# A nanobody on the strands of an NTF2 family protein

The surface this nanobody covers is made mostly of β-strands, with a short stretch of helix and several loops around them. It belongs to a nuclear transport factor 2 (NTF2) family protein from Mycobacteriales, and it mixes hydrophobic side chains with acidic ones. All structures here are computed, and the binding outcomes are estimated from those models rather than measured.

Target sequence: MTSTDSPRVAVARAYLESLISHEPSAVRLTADAMRFENGERLGSSGPEILESLATGEQYKPLREIRDLRWHEWDSNVVARYLLDLETPEAVIATIRITEHFLIPDDAIAAITVVFEPFDGSGD

Starting nanobody: QVQLQESGGGLVEAGGSLRLSCLGSGLISSLAFVGWFRQAPGKEREFVASIESKSGRTNYADSVKGRFTISRDNAKNTVYLQMSSLKPEDTAVYYCAGLLRVTEWVWGQGTQVTVSS

Structure prediction before any mutation:
């Protein structure tokens, strides 16, 4: 039931939806937004991050977000979910994601992703 | 960081068997999964099989189910693809790959498999 999202959760949800849709027009990032994954900086500006969401080859096999749960405090939003990678013919793998969004106002200023191999739980 | 190197490709007659190996230079268990993909001339790269690093779950494309088996030997830091009942349509360059980050895949260089009729 997404209609009850807080404003910051709605901003973060738009980002997550674009991972699957590859249509990032609703995603709000600050000009100097940063993205980190497993401790490494992988995105260095809002425009760069938006471009990768729209056209990045790395996102093409992402198919479905499942078991999505939210936690929010102050300017922080955390999503925890399963992410399925698929082709039309087969499942490639499932991974577990913990993703933190820093949203000081109404746009994402930082994204930090930790992913783990799927352990078989929750499916 | 992990690098992947394939080996075991070659020429084989239809109905025959080959075993491909994917050797990691760093721990392959640090990847979310290791998979095999293949690309035939003039076609897009397609998924073949995968093994998830923690769960051990294996997945196969429909076109290879029952004929190919993916497995892992952690002591040798190697993932294998055992191919049986090979058909000419299995001819392709086979790539080993895995997911280091959501935004970063690791790919091997590829090994040619040619199945003659």
């Amino acid at each position: 039931m997404t209609s009850t999202d807080s404003p910051r959760v709605a901003v973060a949800r738009a980002y997550l939806e674009s991972l699957i849709s590859h249509e990032p027009s609703a995603v709000r990032l600050t000009a100097d937004a940063m993205r980190f994954e497993n401790g490494e900086r992988l995105g260095s500006s809002g425009p760069e991050i938006l471009e990768s969401l729209a056209t990045g080859e790395q996102y093409k096999p992402l198919r479905e977000i499942r078991d999505l749960r939210w936690h929010e405090w102050d300017s922080n939003v955390v999503a925890r979910y399963l992410l399925d990678l698929e082709t039309p013919e087969a499942v490639i793998a499932t991974i577990r994601i913990t993703e933190h969004f820093l949203i000081p106002d109404d746009a994402i200023a930082a994204i930090t992703v930790v992913f783990e191999p799927f352990d078989g739980s929750g499916d | 960081q992990v690098q992947l190197q394939e080996s075991g490709g070659g020429l084989v007659e239809a109905g025959g068997s080959l075993r491909l190996s994917c050797l990691g230079s760093g721990l392959i268990s640090s990847l979310a999964f290791v998979g095999w993909f293949r690309q035939a001339p003039g076609k897009e790269r397609e998924f073949v099989a995968s093994i998830e690093s923690k769960s051990g779950r294996t997945n196969y494309a429909d076109s290879v189910k029952g004929r190919f088996t993916i497995s892992r030997d952690n002591a040798k830091n190697t993932v294998y693809l055992q191919m049986s009942s090979l058909k000419p349509e299995d001819t392709a360059v086979y790539y080993c790959a895995g997911l280091l980050r959501v935004t970063e895949w690791v790919w091997g260089q590829g090994t040619q498999v040619t199945v003659s009729s």

Residues are numbered sequentially along each chain, without an antibody numbering scheme. Mutations are always in the nanobody, and each mutant is compared with the parent sequence, meaning the best design up to that point.

## The three CDR loops

Quick check on A32W/R101K: predicted gain, loss, or wash?

Result: A large loss. In the parent, A32 in CDR1 rests on the target's F115, while R101 in CDR3 lies against the target's E37, E40 and F115 and forms a salt bridge with E40. The mutant cannot be placed reliably on the target. Tryptophan may be too bulky, or lysine may be a poor substitute for arginine's broad, flat charged group.

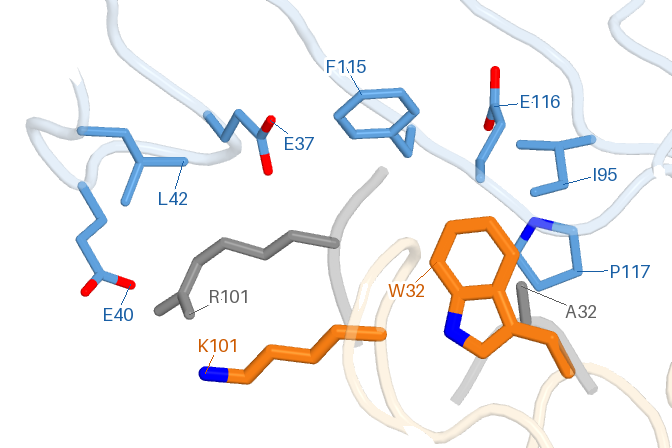
A32W/R101K near target residues E37, E40 and F115, with old side chains in gray, new ones in orange and the target's residues in blue. These views use one predicted model apiece and draw its polar contacts as dashes; the text counts only contacts that most of the models share.

Is predicted binding preserved, improved, or reduced following S50G/L100I?

Result: Reduced. S50 in CDR2 hydrogen-bonds to the backbone of the target's I92, whereas L100 in CDR3 only grazes the target's N38 and F115. The model finds no convincing arrangement for the mutant. Glycine's lack of a hydroxyl is a plausible cause, although isoleucine could also disturb the shape of CDR3.

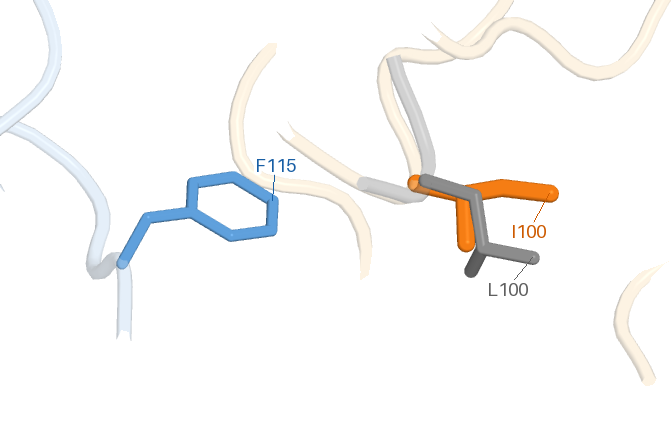
L100I beside the target's F115.

Does N59Y/T103S represent an improvement in predicted binding?

Result: Yes, an improvement, and both mutations enter the parent sequence. In CDR2, N59 touches the target's V91 and hydrogen-bonds to the backbone of I92. Tyrosine gives up that bond but spreads over V91, I92 and A93, a nonpolar stretch that should suit a ring. In CDR3, S103 keeps threonine's hydrogen bonds to the target's E37 while losing contact with the target's Q58 and Y59. Either mutation, or both, could supply the gain.

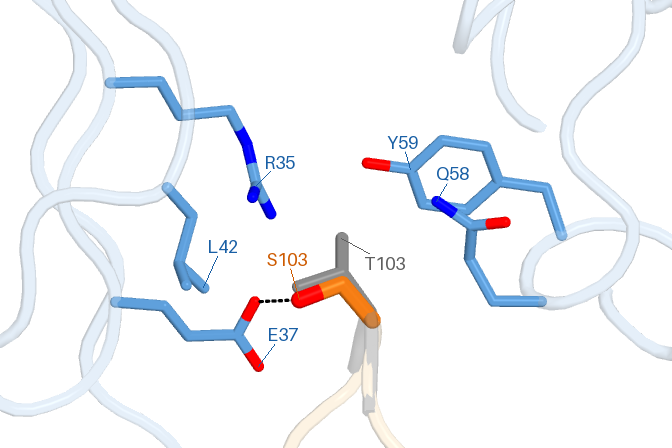
T103S near target residues E37, Q58 and Y59.

## CDR3 at the acidic patch, CDR2 along the strand

Would you expect L100R/R101F to destabilise the complex?

Result: Yes, it is likely destabilised. The salt bridge to the target's E40 passes from position 101 to the new R100, and F101 lies against the target's E37, E40 and L42. Elsewhere, the binder's F33 loses the target's I92 and its K54 loses D119, though S103 and W105 make new contacts. An uncharged ring is probably a poor neighbour for glutamates, and moving the arginine does not appear to compensate.

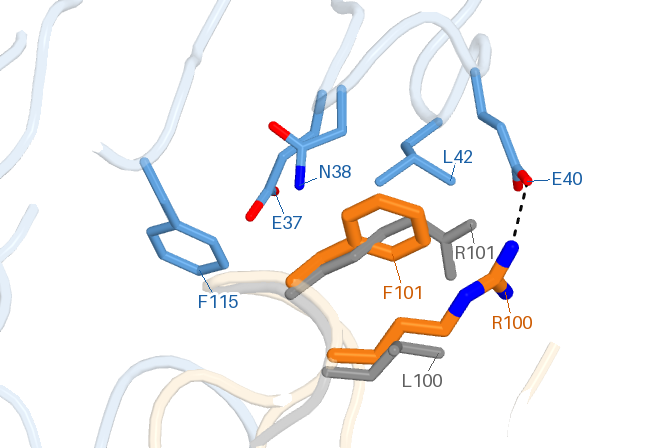
L100R/R101F near target residues E37, E40 and L42.

Is S55N/R101N a predicted gain, loss, or wash?

Result: A large loss. The parent's S55 in CDR2 touches the target's D119 and shares a backbone hydrogen bond with F118, while R101 pairs with the target's E40. No dependable complex emerges for the mutant. Short, neutral asparagine cannot make that salt bridge, which may explain the result, but the CDR2 change could contribute.

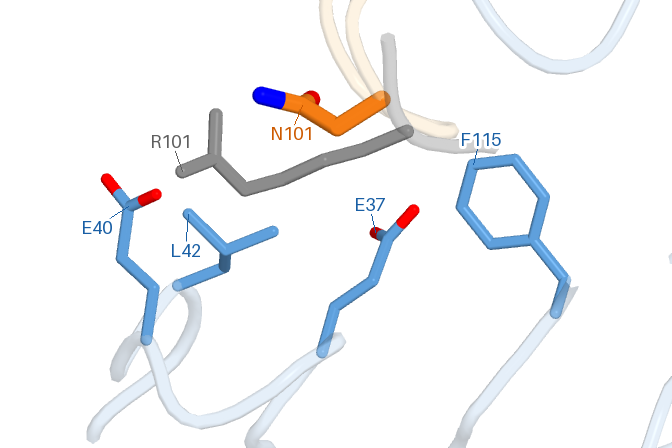
R101N near target residues E37, E40 and F115.

Does S50Y/S103Q preserve, improve, or reduce predicted binding?

Result: It greatly reduces it. The parent's serines hydrogen-bond to the target's I92 backbone and to E37. In the mutant, the nanobody shifts and both attachments disappear. Y50 now meets the target's P117, while Q103 lies against its Q58, L62 and L85 and bonds to the backbone of E86. The binder's F33 also leaves the target's L85 and I92. One or both larger side chains probably fail to fit the original arrangement.

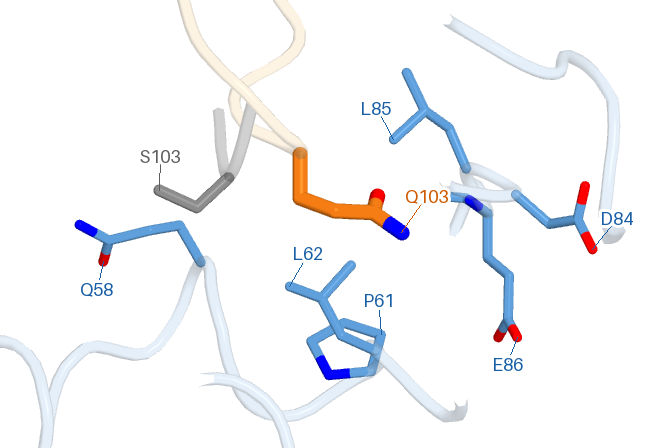
S103Q near target residues Q58, L62, L85 and E86, with the old binder laid onto the new pose.

Is S50L/Y59D predicted to improve on the parent?

Result: No, it is a large regression. In the parent, S50 bonds to the target's I92 backbone and the binder's Y59 covers V91, I92 and A93. The mutant has no trustworthy position on the target. Leucine cannot supply serine's hydrogen bond, and aspartate brings charge to a nonpolar stretch, so either could be responsible.

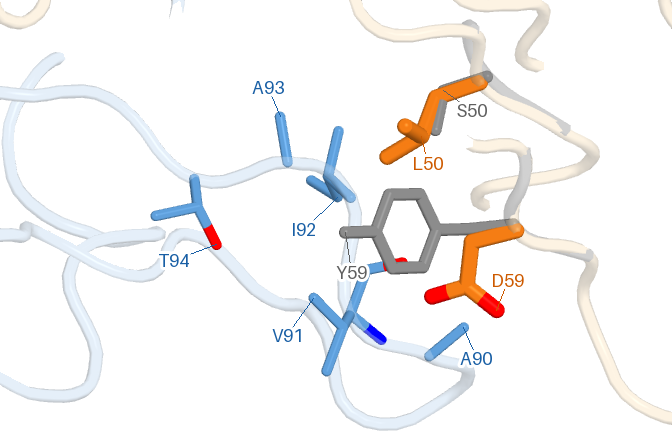
S50L/Y59D near target residues V91, I92 and A93, with the mutant laid onto the earlier design's pose.

## CDR1 and the neighbouring loops

Would you expect F33I/L100I to make the complex less stable?

Result: Yes, it is likely much less stable. F33 in CDR1 spans the target's L85, I92 and A93, while L100 makes only glancing contact. The model cannot settle the mutant onto the target. Isoleucine may lack the ring's reach across this patch, but L100I also appears in an earlier weakened mutant and cannot be cleared.

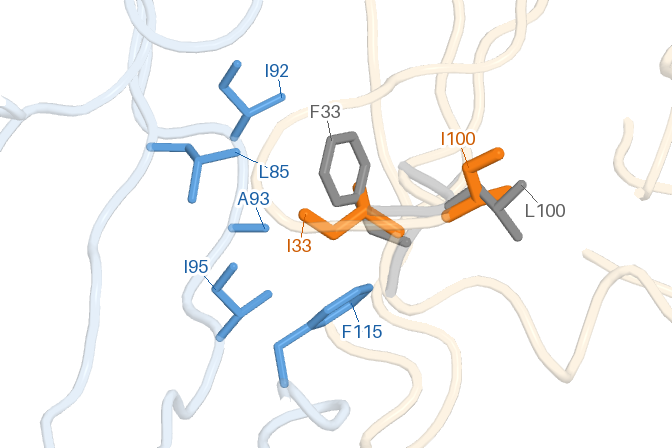
F33I/L100I near target residues L85, I92, A93 and F115.

What is the prediction for V102H: gain, loss, or wash?

Result: A loss. V102 in CDR3 nestles against the target's E37, Y59 and F115. Histidine keeps the contact and backbone hydrogen bond with E37, adds a hydrogen bond to the target's R35 and touches V113, but leaves both aromatic residues. This single mutation suggests that nonpolar contact with those rings is worth more here than an extra polar bond.

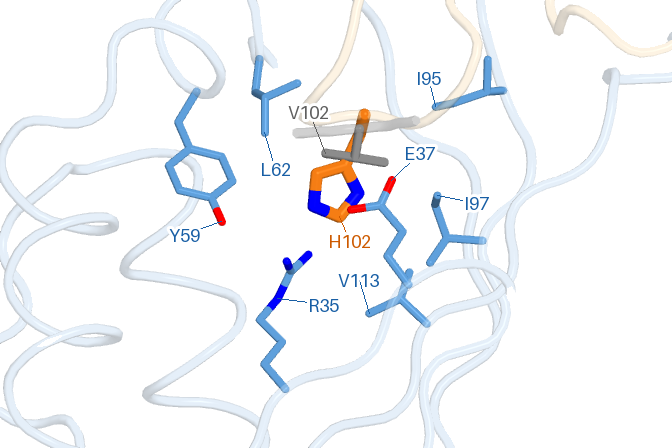
V102H near target residues R35, E37, Y59 and V113.

Is modelled binding preserved, improved, or reduced by A32L?

Result: Reduced. Alanine touches only the target's F115, while leucine also reaches I95, E116 and P117. Nearby, the binder's R101 gains a salt bridge to the target's E37, and its V102 stops packing against that residue. The contacts do not readily explain the decline, a reminder that touching more of the target need not help.

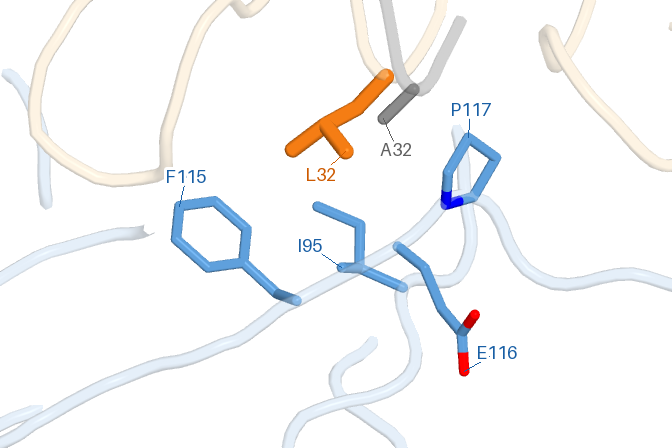
A32L among target residues I95, F115, E116 and P117.

Does L31Y/E52I make a better predicted binder?

Result: No, a far worse one. L31 in CDR1 just brushes the target's P117. E52 in CDR2 rests on the target's A93 and hydrogen-bonds to the backbone of T94. The mutant's placement is too uncertain to read. Isoleucine cannot make that hydrogen bond, a plausible cost, though the added tyrosine may matter too.

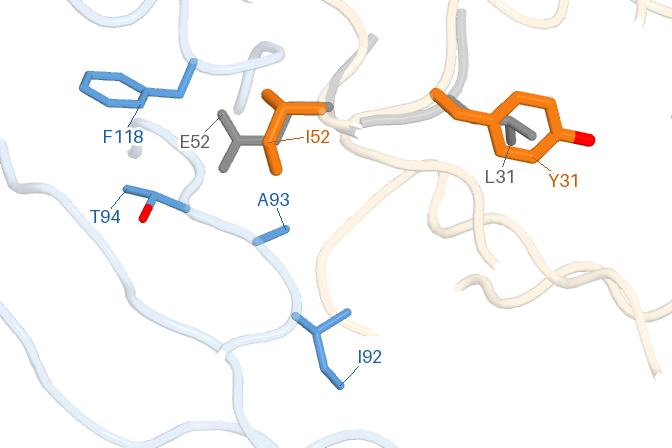
L31Y/E52I near target residues A93, T94 and F118, with the mutant laid onto the earlier design's pose.

## Around the target's I95 and F115

Would you expect L99F to destabilise the complex?

Result: No, it is likely much more stable, and L99F joins the parent sequence. L99 in CDR3 touches the target's I95, whereas phenylalanine reaches L85, I95 and F115. The binder's A32 moves its contact from F115 to I95, and F33 also gains I95. The ring probably fills a hydrophobic space that leucine leaves partly empty, outweighing V102's lost packing and backbone bond with the target's E37.

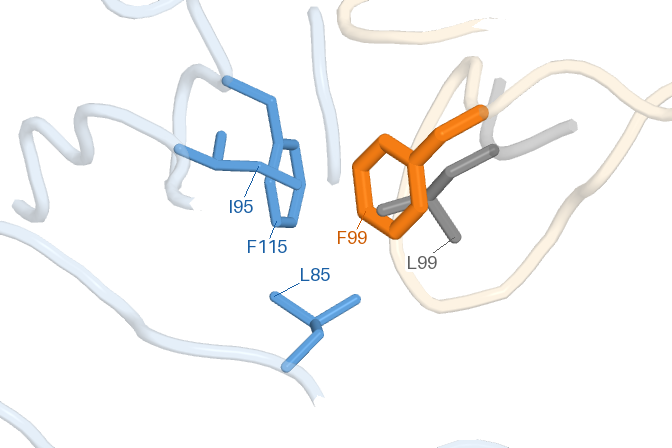
L99F among target residues L85, I95 and F115.

Quick check on S50L/R101L: predicted gain, loss, or wash?

Result: A large loss. L50 still touches the target's I92 but lacks serine's hydrogen bond. The parent's R101 now has salt bridges to the target's E37 and E40, and leucine forfeits both. The nanobody shifts, leaving L101 against the target's L19, I97, V113 and F115, with a backbone bond to E37. The new hydrophobic contacts apparently cannot replace the polar ones.

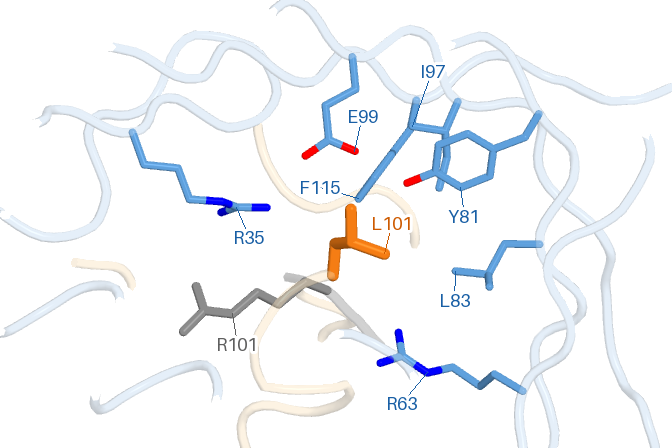
R101L near target residues I97 and F115, with the old binder laid onto the new pose.

Is predicted binding preserved, improved, or reduced following F99Y?

Result: Greatly reduced. Tyrosine touches the same target residues as phenylalanine: L85, I95 and F115. Elsewhere, hydrogen bonds vanish between the binder's R57 and the target's T94, and between the binder's L100 backbone and the target's N38. Since the only chemical difference is a hydroxyl, the likely explanation is that this hydrophobic space tolerates neither its polarity nor its added length well.

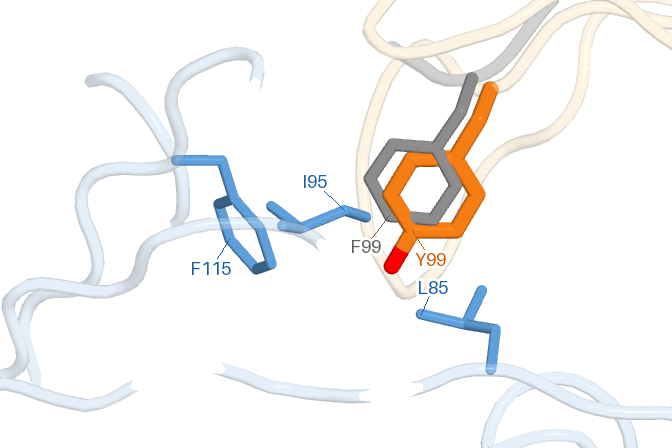
F99Y among target residues L85, I95 and F115.

Does A32L/K54V represent an improvement in predicted binding?

Result: Yes, an improvement, and both mutations are carried forward. Position 32 extends from the target's I95 to F115, E116 and P117 as well. In CDR2, valine keeps lysine's contact with the target's D119 and adds P117. The binder's V102 gains the target's L62, and framework residue F47 gains a backbone bond to E89. The hydrogen bonds lost with F99Y disappear here too, so they alone seem unlikely to explain that decline. Because A32L by itself weakened predicted binding earlier, the gain may come from V54, or from L32 fitting better alongside V54 or F99.

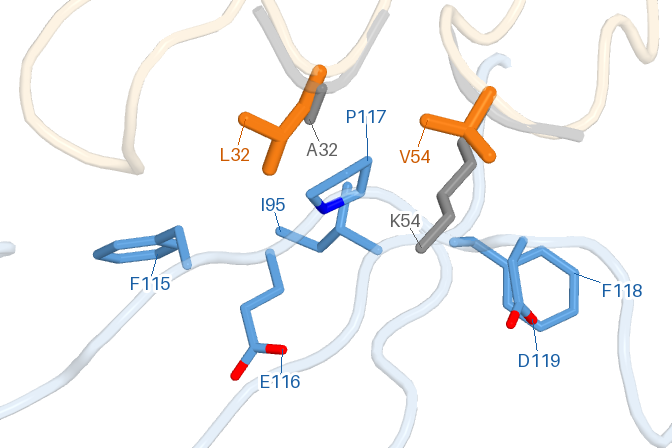
A32L/K54V near target residues I95, F115, P117 and D119.

Would you expect F99I/R101H to destabilise the complex?

Result: Yes, it is likely strongly destabilised. Where F99 fits against the target's L85, I95 and F115, isoleucine only skims L85 and I95. H101 touches the target's E37 and F115 and hydrogen-bonds to E37, but arginine's salt bridges to E37 and E40 are gone. Poorer filling and lost charge pairing could both contribute.

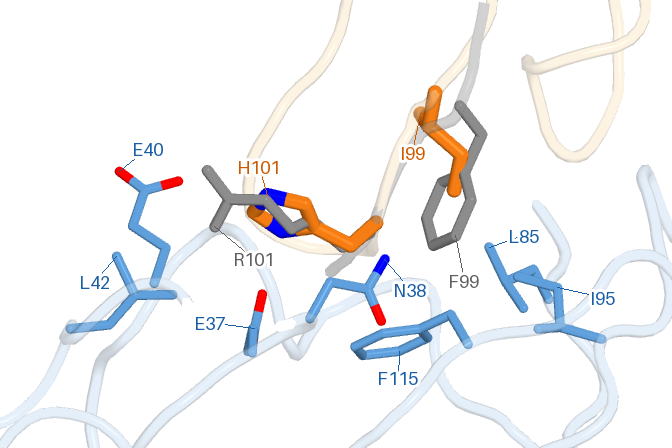
F99I/R101H near target residues E37, E40, L85, I95 and F115.

## The whole interface

The best design carries A32L/K54V/N59Y/L99F/T103S. It is predicted to bind far better than the starting nanobody, and its interface is modelled with confidence.

Final sequence: QVQLQESGGGLVEAGGSLRLSCLGSGLISSLLFVGWFRQAPGKEREFVASIESVSGRTYYADSVKGRFTISRDNAKNTVYLQMSSLKPEDTAVYYCAGFLRVSEWVWGQGTQVTVSS

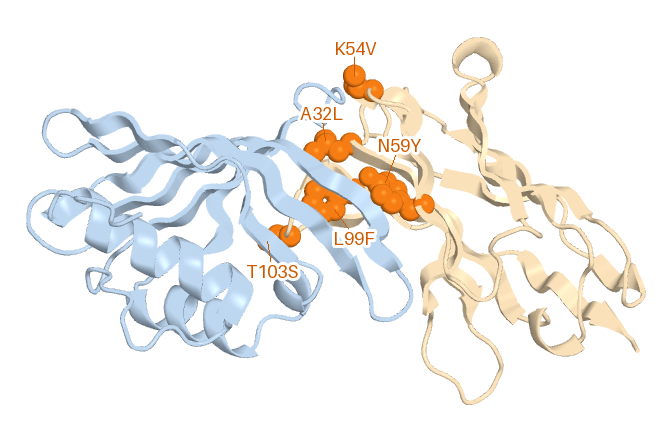
The final complex, with the target in pale blue, the binder in pale orange and side chains that differ from the start as orange spheres.

The predictions favor a binder that covers the target's hydrophobic strands with rings. The clearest case is F99 against the target's L85, I95 and F115, where leucine and tyrosine each do much worse. The binder's F33 and Y59 extend that cover over I92 and A93, and compact, nonpolar V102 fares better than histidine beside the target's Y59 and F115. L32 and V54 are favored near the target's P117 as a pair, with F99 present.

Around this centre, the predictions favor keeping R101 for the target's E37 and E40, a small hydroxyl side chain at 103 for E37, and S50 and E52 for the backbone of the target's I92 and T94. Every mutant replacing S50, E52 or R101 fares worse, though each also carries a second mutation. The changes to be wary of are bulk at 50 or 103, negative charge at 59, loss of the arginine at 101, and polar groups at 99 or 102.